A phenylalanine sits on a helix of protein S100-A10, with a histidine and a lysine about one turn further along and a short, partly acidic loop just beyond. This stretch is the target of an antibody Fv. Every structure and binding effect described here is a computational prediction, not a measurement.

Target sequence: MPSQLEHAMETLMFTFHKYAGDKEHLAKEDLRALMDKEFPGFLENQRDPNALDRILRDVEQSRDGRVGFQGFFSLVAGLTIACN

Starting design: VH: EVQLVESGGGLVQPGGSLRLSCAASGYTFSEDIMHWVRQAPGKGLEWVARVFVAIGLVSYNQKFKGRFTLSVDNSKNTAYLQMNSLRAEDTAVYYCARKQPNWWGQGTLVTVSS VL: DIQMTQSPSSLSASVGDRVTITCRSSQSISDSDGPLDYHWYQQKPGKAPKLLIYTTDKLASGVPSRFSGSGSGTDFTLTISSLQPEDFATYFCSQETIGLNTFGQGTKVEIK

Structure prediction before any mutation:
Amino acid sequence: MPSQLEHAMETLMFTFHKYAGDKEHLAKEDLRALMDKEFPGFLENQRDPNALDRILRDVEQSRDGRVGFQGFFSLVAGLTIACN
Amino acid sequence: EVQLVESGGGLVQPGGSLRLSCAASGYTFSEDIMHWVRQAPGKGLEWVARVFVAIGLVSYNQKFKGRFTLSVDNSKNTAYLQMNSLRAEDTAVYYCARKQPNWWGQGTLVTVSS
Amino acid sequence: DIQMTQSPSSLSASVGDRVTITCRSSQSISDSDGPLDYHWYQQKPGKAPKLLIYTTDKLASGVPSRFSGSGSGTDFTLTISSLQPEDFATYFCSQETIGLNTFGQGTKVEIK
Repeated sequence: MPSQLEHAMETLMFTFHKYAGDKEHLAKEDLRALMDKEFPGFLENQRDPNALDRILRDVEQSRDGRVGFQGFFSLVAGLTIACN
Repeated sequence: EVQLVESGGGLVQPGGSLRLSCAASGYTFSEDIMHWVRQAPGKGLEWVARVFVAIGLVSYNQKFKGRFTLSVDNSKNTAYLQMNSLRAEDTAVYYCARKQPNWWGQGTLVTVSS
Repeated sequence: DIQMTQSPSSLSASVGDRVTITCRSSQSISDSDGPLDYHWYQQKPGKAPKLLIYTTDKLASGVPSRFSGSGSGTDFTLTISSLQPEDFATYFCSQETIGLNTFGQGTKVEIK
């Protein structure tokens, strides 16, 4: 039986793959959809029309505008720290 | 370039066991999702199990819990389905598939018959 | 247990017709069961299924724009705006959660 922490990891992995669709990454529009649905209000609260682009630059690994599996976990870690 | 190749199907008697293999290539297996889905002749699709490969956690259709075991070998980019206590109603084509699933193998036929 | 019920079980249509297939989940599991997702598949005889629509309304790569999906709650629809000869197939819906994936029983589309 998975632990609560393992279940949380399953949820994160499910969420990444849900928004990535048939890709191995999140494109910018996928990331916007994820942020708007899963973290409602977060982008608006940044008071920066370029907040999404800033987040994308912080978590992309290859400077290609794509958020891979590892970049997604970096995003989650950053959001967790910011929301405490 | 994504390829999923099932193998290990065949004829087996009721009560027998069989292990299916799914060799994956063309994508990052260790960060992805693998499913087993089956289809009895002339019937619809039935989900068997899924693994989030990165942490090795498997979810099973309750119907098969205890009889079927999904495992992975990351060094070989391969998933397995160990099937025990097989019954005639387990006769089906067994597919492995990736993600939603989206990418599907060609399937391997399992026939359970006396 | 979740059941996905498709309607109709089969249909006959002519090339150029608009075809609508519906799928109903026996229960919504969004709030208590974590995230969920809905998909549509096409399967031709002797072939593996092919993903058409993921996440209710998103077109999978390489799928023609005549295919579209919609829905909310427990009711979901696949639409083919102008049926083509290559669309003769069986169509399946599915509901995916972290712990469960359930397929509908299928809808066979035959071209007159």

Numbering is sequential along each chain rather than following an antibody scheme. Binder residues are marked heavy-chain or light-chain, and unmarked residues are the target's. Each mutant is made from the template, the best design so far, and compared with it.

Problem. Describe the change in predicted affinity resulting from heavy-chain R50S and L57I.

Solution. Predicted affinity falls steeply. In the template's CDR-H2, heavy-chain Arg50 only grazes Phe14, while heavy-chain Leu57 rests on Glu6 and Glu10. The mutant has no reliable modelled pose, so its contacts cannot be read. Removing a large charged side chain or moving a branch point nearer the backbone could each disturb the loop.

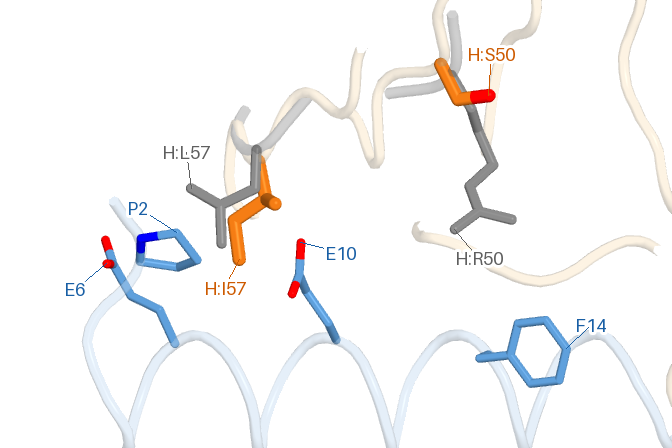
Heavy-chain R50S and L57I, laid onto the template's pose near Glu6, Glu10 and Phe14, with old side chains gray, new ones orange and target residues blue. The close-ups each come from a single predicted structure, whose polar contacts are dashed; the text goes by what most predictions agree on, which may be fewer bonds.

Problem. Briefly: heavy-chain I33L and A54S, and predicted binding?

Solution. They impair it severely. Heavy-chain Ile33, in CDR-H1, lies against His17, and heavy-chain Ala54, in CDR-H2, against Phe69. Serine may suit that nonpolar neighbour poorly, but the mutant cannot be placed with confidence, and neither edit can be singled out.

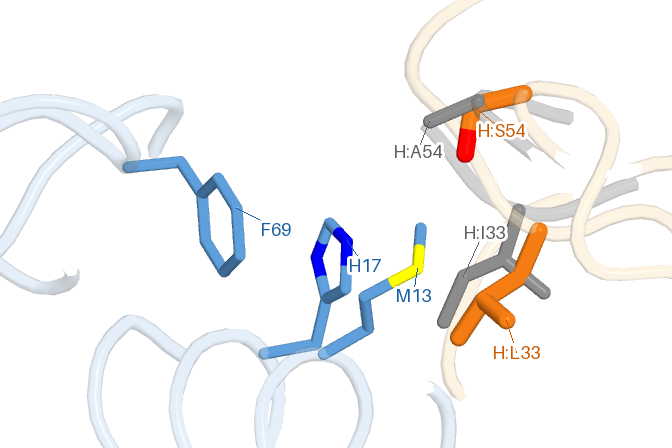
Heavy-chain I33L and A54S beside Met13, His17 and Phe69.

Problem. What is the predicted effect of heavy-chain Q100L and light-chain E96I on binding?

Solution. Positive. In CDR-H3, heavy-chain Gln100 gives up a hydrogen bond to the Gly21 backbone, and the leucine settles against His17, Lys18 and Gly21. In CDR-L3, light-chain Ile96 keeps the glutamate's contact with Phe14 without putting a charge beside the ring. Both edits plausibly make this patch easier to bury. Light-chain Asp37 also gains a salt bridge to Lys18, though light-chain Leu36 loses its backbone hydrogen bond there. This mutant becomes the template.

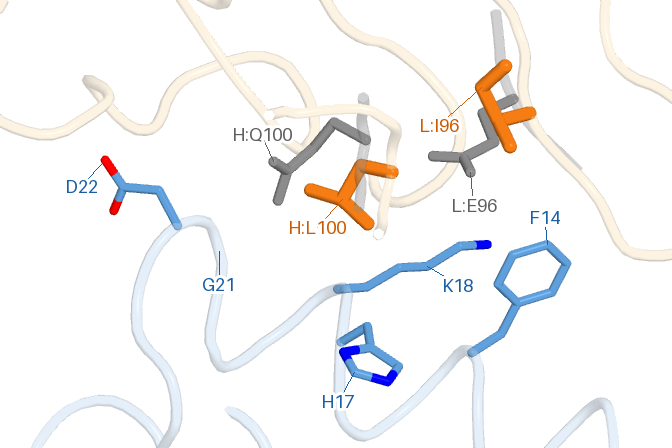
Heavy-chain Q100L and light-chain E96I among Phe14, His17, Lys18 and Gly21.

Problem. Is the mutant with heavy-chain F52Y and light-chain T55Q predicted to bind less or more avidly than the template?

Solution. About equally avidly. Heavy-chain Tyr52 covers Glu10, Met13 and Phe14 as the phenylalanine does, so its hydroxyl seems to add little. In CDR-L2, light-chain Gln55 trades packing on Lys18 for a hydrogen bond to that residue's backbone. The template stays.

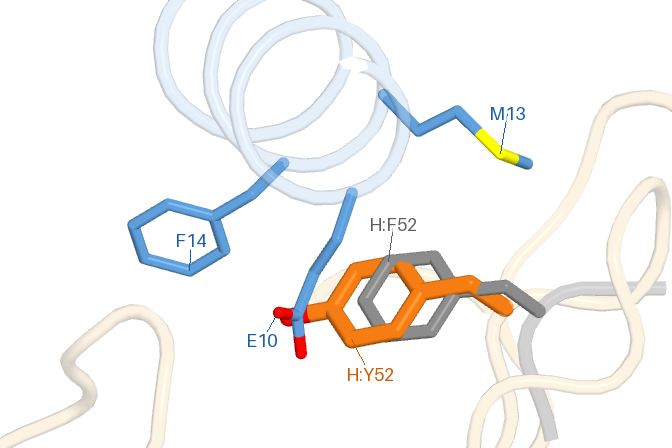
Heavy-chain F52Y against Glu10, Met13 and Phe14.

Problem. Do heavy-chain E31Y and light-chain T97V reduce predicted affinity?

Solution. Yes, it seems to decrease greatly. In the template, heavy-chain Glu31 of CDR-H1 hydrogen-bonds to His17 through its backbone and leans on Phe69, while light-chain Thr97 of CDR-L3 hardly reaches Phe14. No dependable pose emerges for the mutant, so the contacts cannot explain the loss.

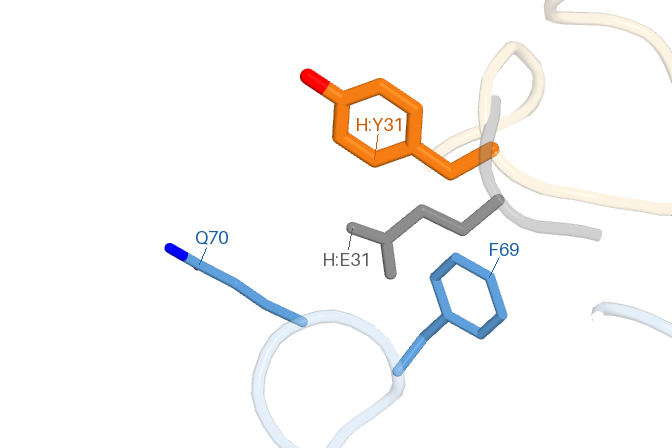
Heavy-chain E31Y near Phe69 and Gln70.

Problem. Is the target expected to be bound less tightly after heavy-chain E31S and light-chain S61R?

Solution. Yes, less tightly. Heavy-chain Ser31 still touches Phe69 but lacks the backbone bond to His17. In CDR-L2, light-chain Arg61 replaces the serine's hydrogen bonds to Asp22 with packing and a salt bridge. Meanwhile heavy-chain Arg98 loses its salt bridge to Glu24, light-chain Asp37 its bridge to Lys18, and heavy-chain Lys99 its hydrogen bond to His17. The new charge pair apparently cannot repay the disturbed network.

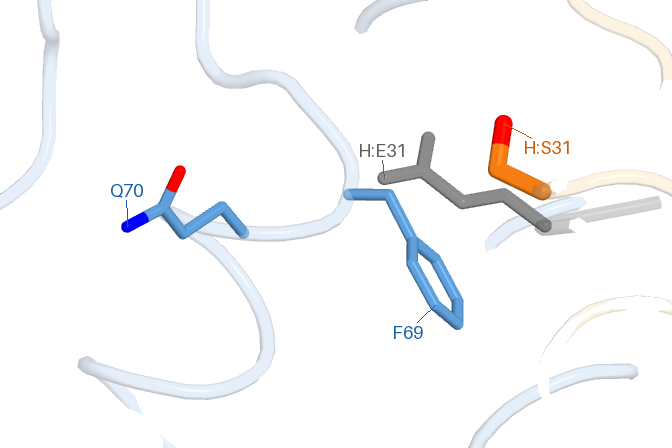
Heavy-chain E31S near Phe69 and Gln70.

Problem. Describe the change in predicted affinity resulting from light-chain P35Y and S61L.

Solution. Predicted affinity holds roughly steady. Light-chain Pro35, in CDR-L1, scarcely meets the target, whereas the tyrosine reaches Thr11 and Phe14. However, light-chain Ile98 loses Phe14. Light-chain Leu61 keeps the backbone bond to Asp22 and substitutes packing for the side-chain bond. Gains and losses may cancel, and the template is unchanged.

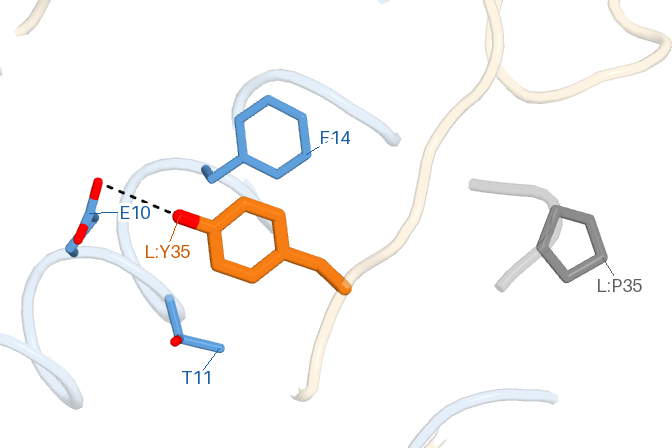
Light-chain P35Y near Glu10, Thr11 and Phe14, with the old binder laid onto the new pose.

Problem. Briefly: heavy-chain A54L and light-chain G99Y, and predicted binding?

Solution. They improve it. Heavy-chain Ala54 touches Met13 in this template, and the longer leucine spans Met13 and Phe69, both good partners for a hydrocarbon. Light-chain Gly99, in CDR-L3, has no lasting contact, while tyrosine both packs against His7 and hydrogen-bonds to it. Either extension could supply the gain, and both enter the template.

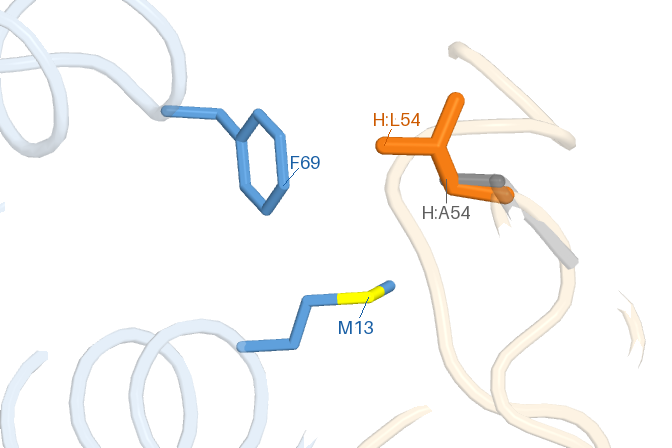
Heavy-chain A54L beside Met13 and Phe69.

Problem. What is the predicted effect of heavy-chain R98H and light-chain I96L on binding?

Solution. Negative, and strongly so. In CDR-H3, heavy-chain Arg98 forms a salt bridge with Glu24, but the shorter, mostly neutral histidine offers only a hydrogen bond and packing. Light-chain Leu96 keeps Phe14 and adds a backbone bond to Lys18. Elsewhere, heavy-chain Leu54 leaves Phe69 and light-chain Tyr99 loses its hydrogen bond to His7. The missing charge pair is a plausible cause, though it is not isolated.

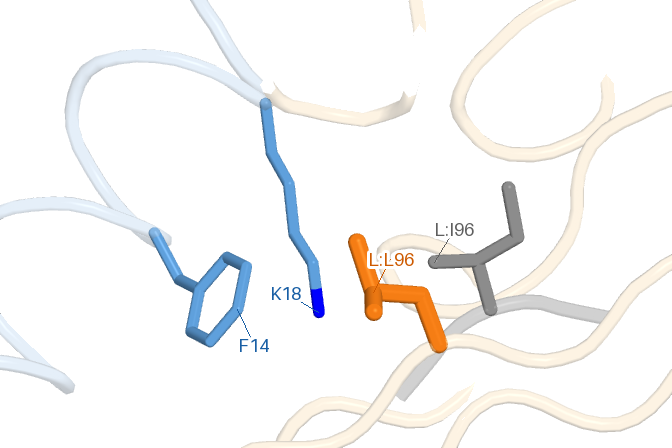
Light-chain I96L near Phe14 and Lys18.

Problem. Is the mutant with heavy-chain L57K and light-chain P35L predicted to bind less or more avidly than the template?

Solution. More avidly. Heavy-chain Leu57 lies on Pro2, Glu6 and Glu10, a largely acidic surface. Lysine still packs on Pro2 and Glu6, and its amine adds a salt bridge to Glu6 and a hydrogen bond to the Met1 backbone. Light-chain Leu35 reaches Thr11, where the proline makes no steady contact. Better charge matching probably helps, though the edits share the credit. This mutant is the new template.

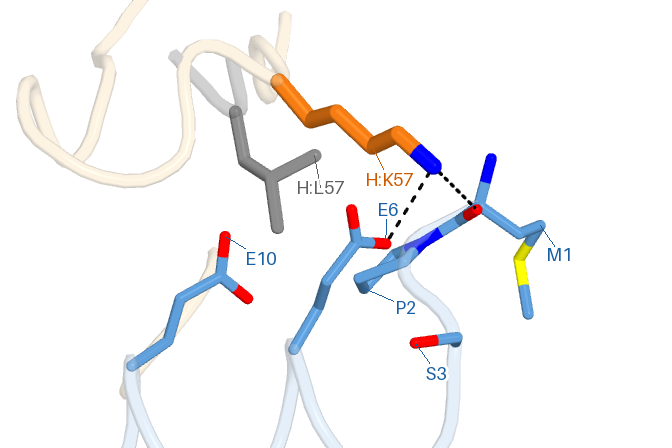
Heavy-chain L57K near Met1, Pro2, Glu6 and Glu10.

Problem. Do heavy-chain F52W and light-chain A60K reduce predicted affinity?

Solution. Yes, it seems to decrease sharply. Heavy-chain Trp52 keeps Glu10 and Met13 and reaches Met9 and Phe69, but gives up Phe14. Heavy-chain Leu54 comes off Met13, and heavy-chain Ile55 off Glu6 and Met9. The larger ring may displace its CDR-H2 neighbours. Light-chain Lys60, in CDR-L2, turns a faint contact with Asp22 into a salt bridge, which does not rescue the mutant.

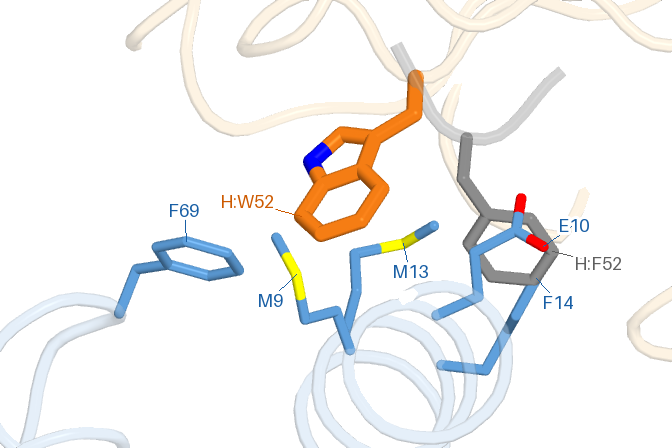
Heavy-chain F52W among Met9, Glu10, Met13, Phe14 and Phe69.

Problem. Is the target expected to be bound less tightly after heavy-chain E31F and R98K?

Solution. Yes, much less tightly. Heavy-chain Phe31 retains the backbone bond to His17 and the contact with Phe69, and adds Gln70. Heavy-chain Lys98 still pairs with Glu24. The contacts do not account for this drop, although every mutant that replaces either residue has fared worse.

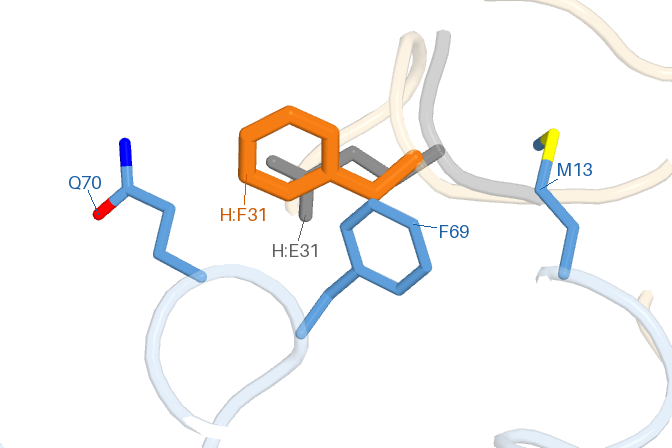
Heavy-chain E31F near Met13, Phe69 and Gln70.

Problem. Describe the change in predicted affinity resulting from heavy-chain L54W and K99Y.

Solution. Predicted affinity falls a long way. Heavy-chain Trp54 abandons Met13 for Phe69 and Gln70. In CDR-H3, heavy-chain Lys99 hydrogen-bonds to His17 and the backbones of Gly21 and Lys23. Of these bonds, tyrosine keeps only the one to Gly21, though it packs on His17, Gly21 and Glu24. Heavy-chain Glu31 also loses its contacts, and heavy-chain Lys57 its salt bridge. The bulky rings seem to unsettle the fit.

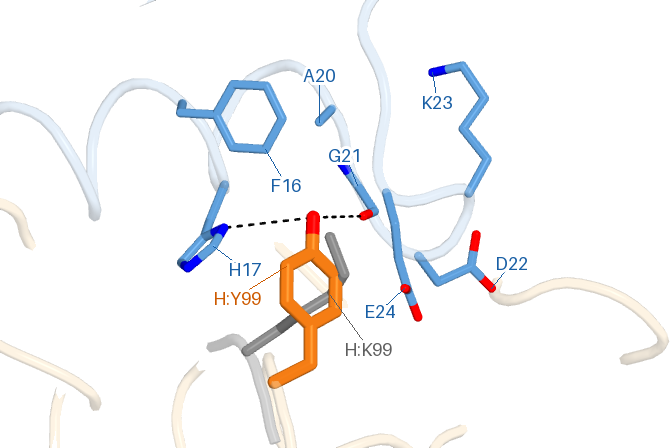
Heavy-chain K99Y among His17, Gly21, Lys23 and Glu24.

Problem. Briefly: heavy-chain L100P and N102D, and predicted binding?

Solution. They impair it. Heavy-chain Leu100 now lies on Phe14, His17 and Lys18, whereas proline merely brushes the first two. Further along CDR-H3, heavy-chain Asp102 loses the asparagine's hydrogen bond to the Gly21 backbone and sets an acid against Asp22. Lost packing and an ill-matched charge could both contribute.

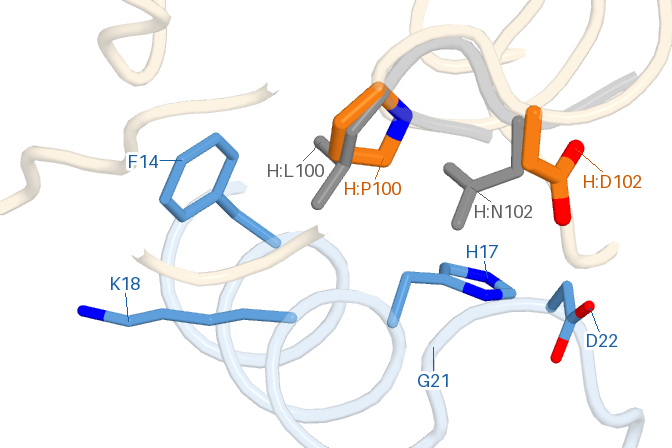
Heavy-chain L100P and N102D near Phe14, His17, Lys18, Gly21 and Asp22.

Problem. What is the predicted effect of light-chain D33R and A60D on binding?

Solution. Neutral. In CDR-L1, light-chain Asp33 has no steady contact, and arginine only skims Glu38. Light-chain Asp60 comes closer to Asp22 than alanine does, despite their like charges. Water may screen the repulsion at this edge of the site. The template stays.

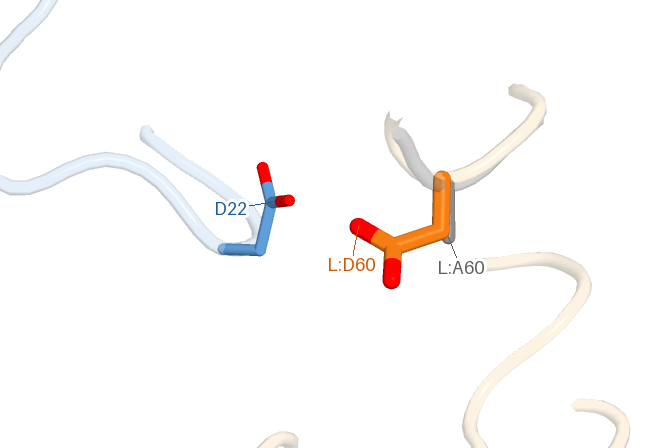
Light-chain A60D beside Asp22.

Problem. Is the mutant with heavy-chain V53S and light-chain S61H predicted to bind less or more avidly than the template?

Solution. Less avidly. In CDR-H2, heavy-chain Val53 touches Met13 lightly, and serine loses that contact. Light-chain His61 keeps the backbone bond to Asp22 but not the side-chain bond. Leucine loses that bond too with no net penalty, so the cause remains uncertain.

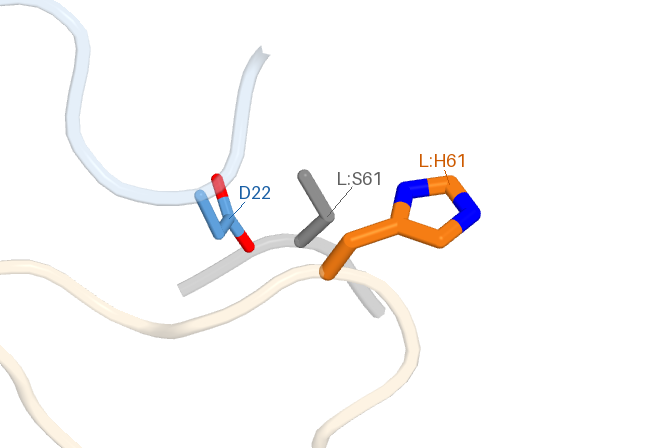
Light-chain S61H beside Asp22.

The best design carries heavy-chain A54L, L57K and Q100L with light-chain P35L, E96I and G99Y. It has a confidently modelled interface and is predicted to bind far better than the starting design.

Final design: VH: EVQLVESGGGLVQPGGSLRLSCAASGYTFSEDIMHWVRQAPGKGLEWVARVFVLIGKVSYNQKFKGRFTLSVDNSKNTAYLQMNSLRAEDTAVYYCARKLPNWWGQGTLVTVSS VL: DIQMTQSPSSLSASVGDRVTITCRSSQSISDSDGLLDYHWYQQKPGKAPKLLIYTTDKLASGVPSRFSGSGSGTDFTLTISSLQPEDFATYFCSQITIYLNTFGQGTKVEIK

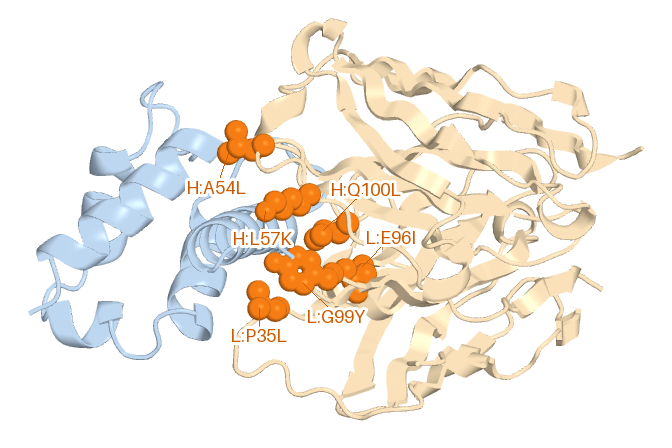
The whole final complex, with the target pale blue, the binder pale orange and side chains that differ from the start as orange spheres.

For this target, the predictions favor moderate-sized nonpolar side chains over Met13, Phe14, His17 and Lys18: heavy-chain Phe52, Leu54 and Leu100, with light-chain Ile96 and Ile98. Toward the target's N-terminus, they favor heavy-chain Lys57 against Glu6, light-chain Tyr99 against His7 and Glu10, and light-chain Leu35 on Thr11. The loop from Gly21 to Glu24 suits polar partners, namely heavy-chain Arg98, Lys99 and Asn102 and light-chain Ser61, while heavy-chain Glu31 is best kept beside His17 and Phe69.

Because every edit comes paired with another, the cautions are inferences. The predictions disfavor tryptophan at heavy-chain 52 or 54, aromatic rings at heavy-chain 31 or 99, proline at heavy-chain 100, and replacing heavy-chain Arg98, even with lysine. They also give no support to adding a salt bridge to Asp22 at the expense of existing contacts.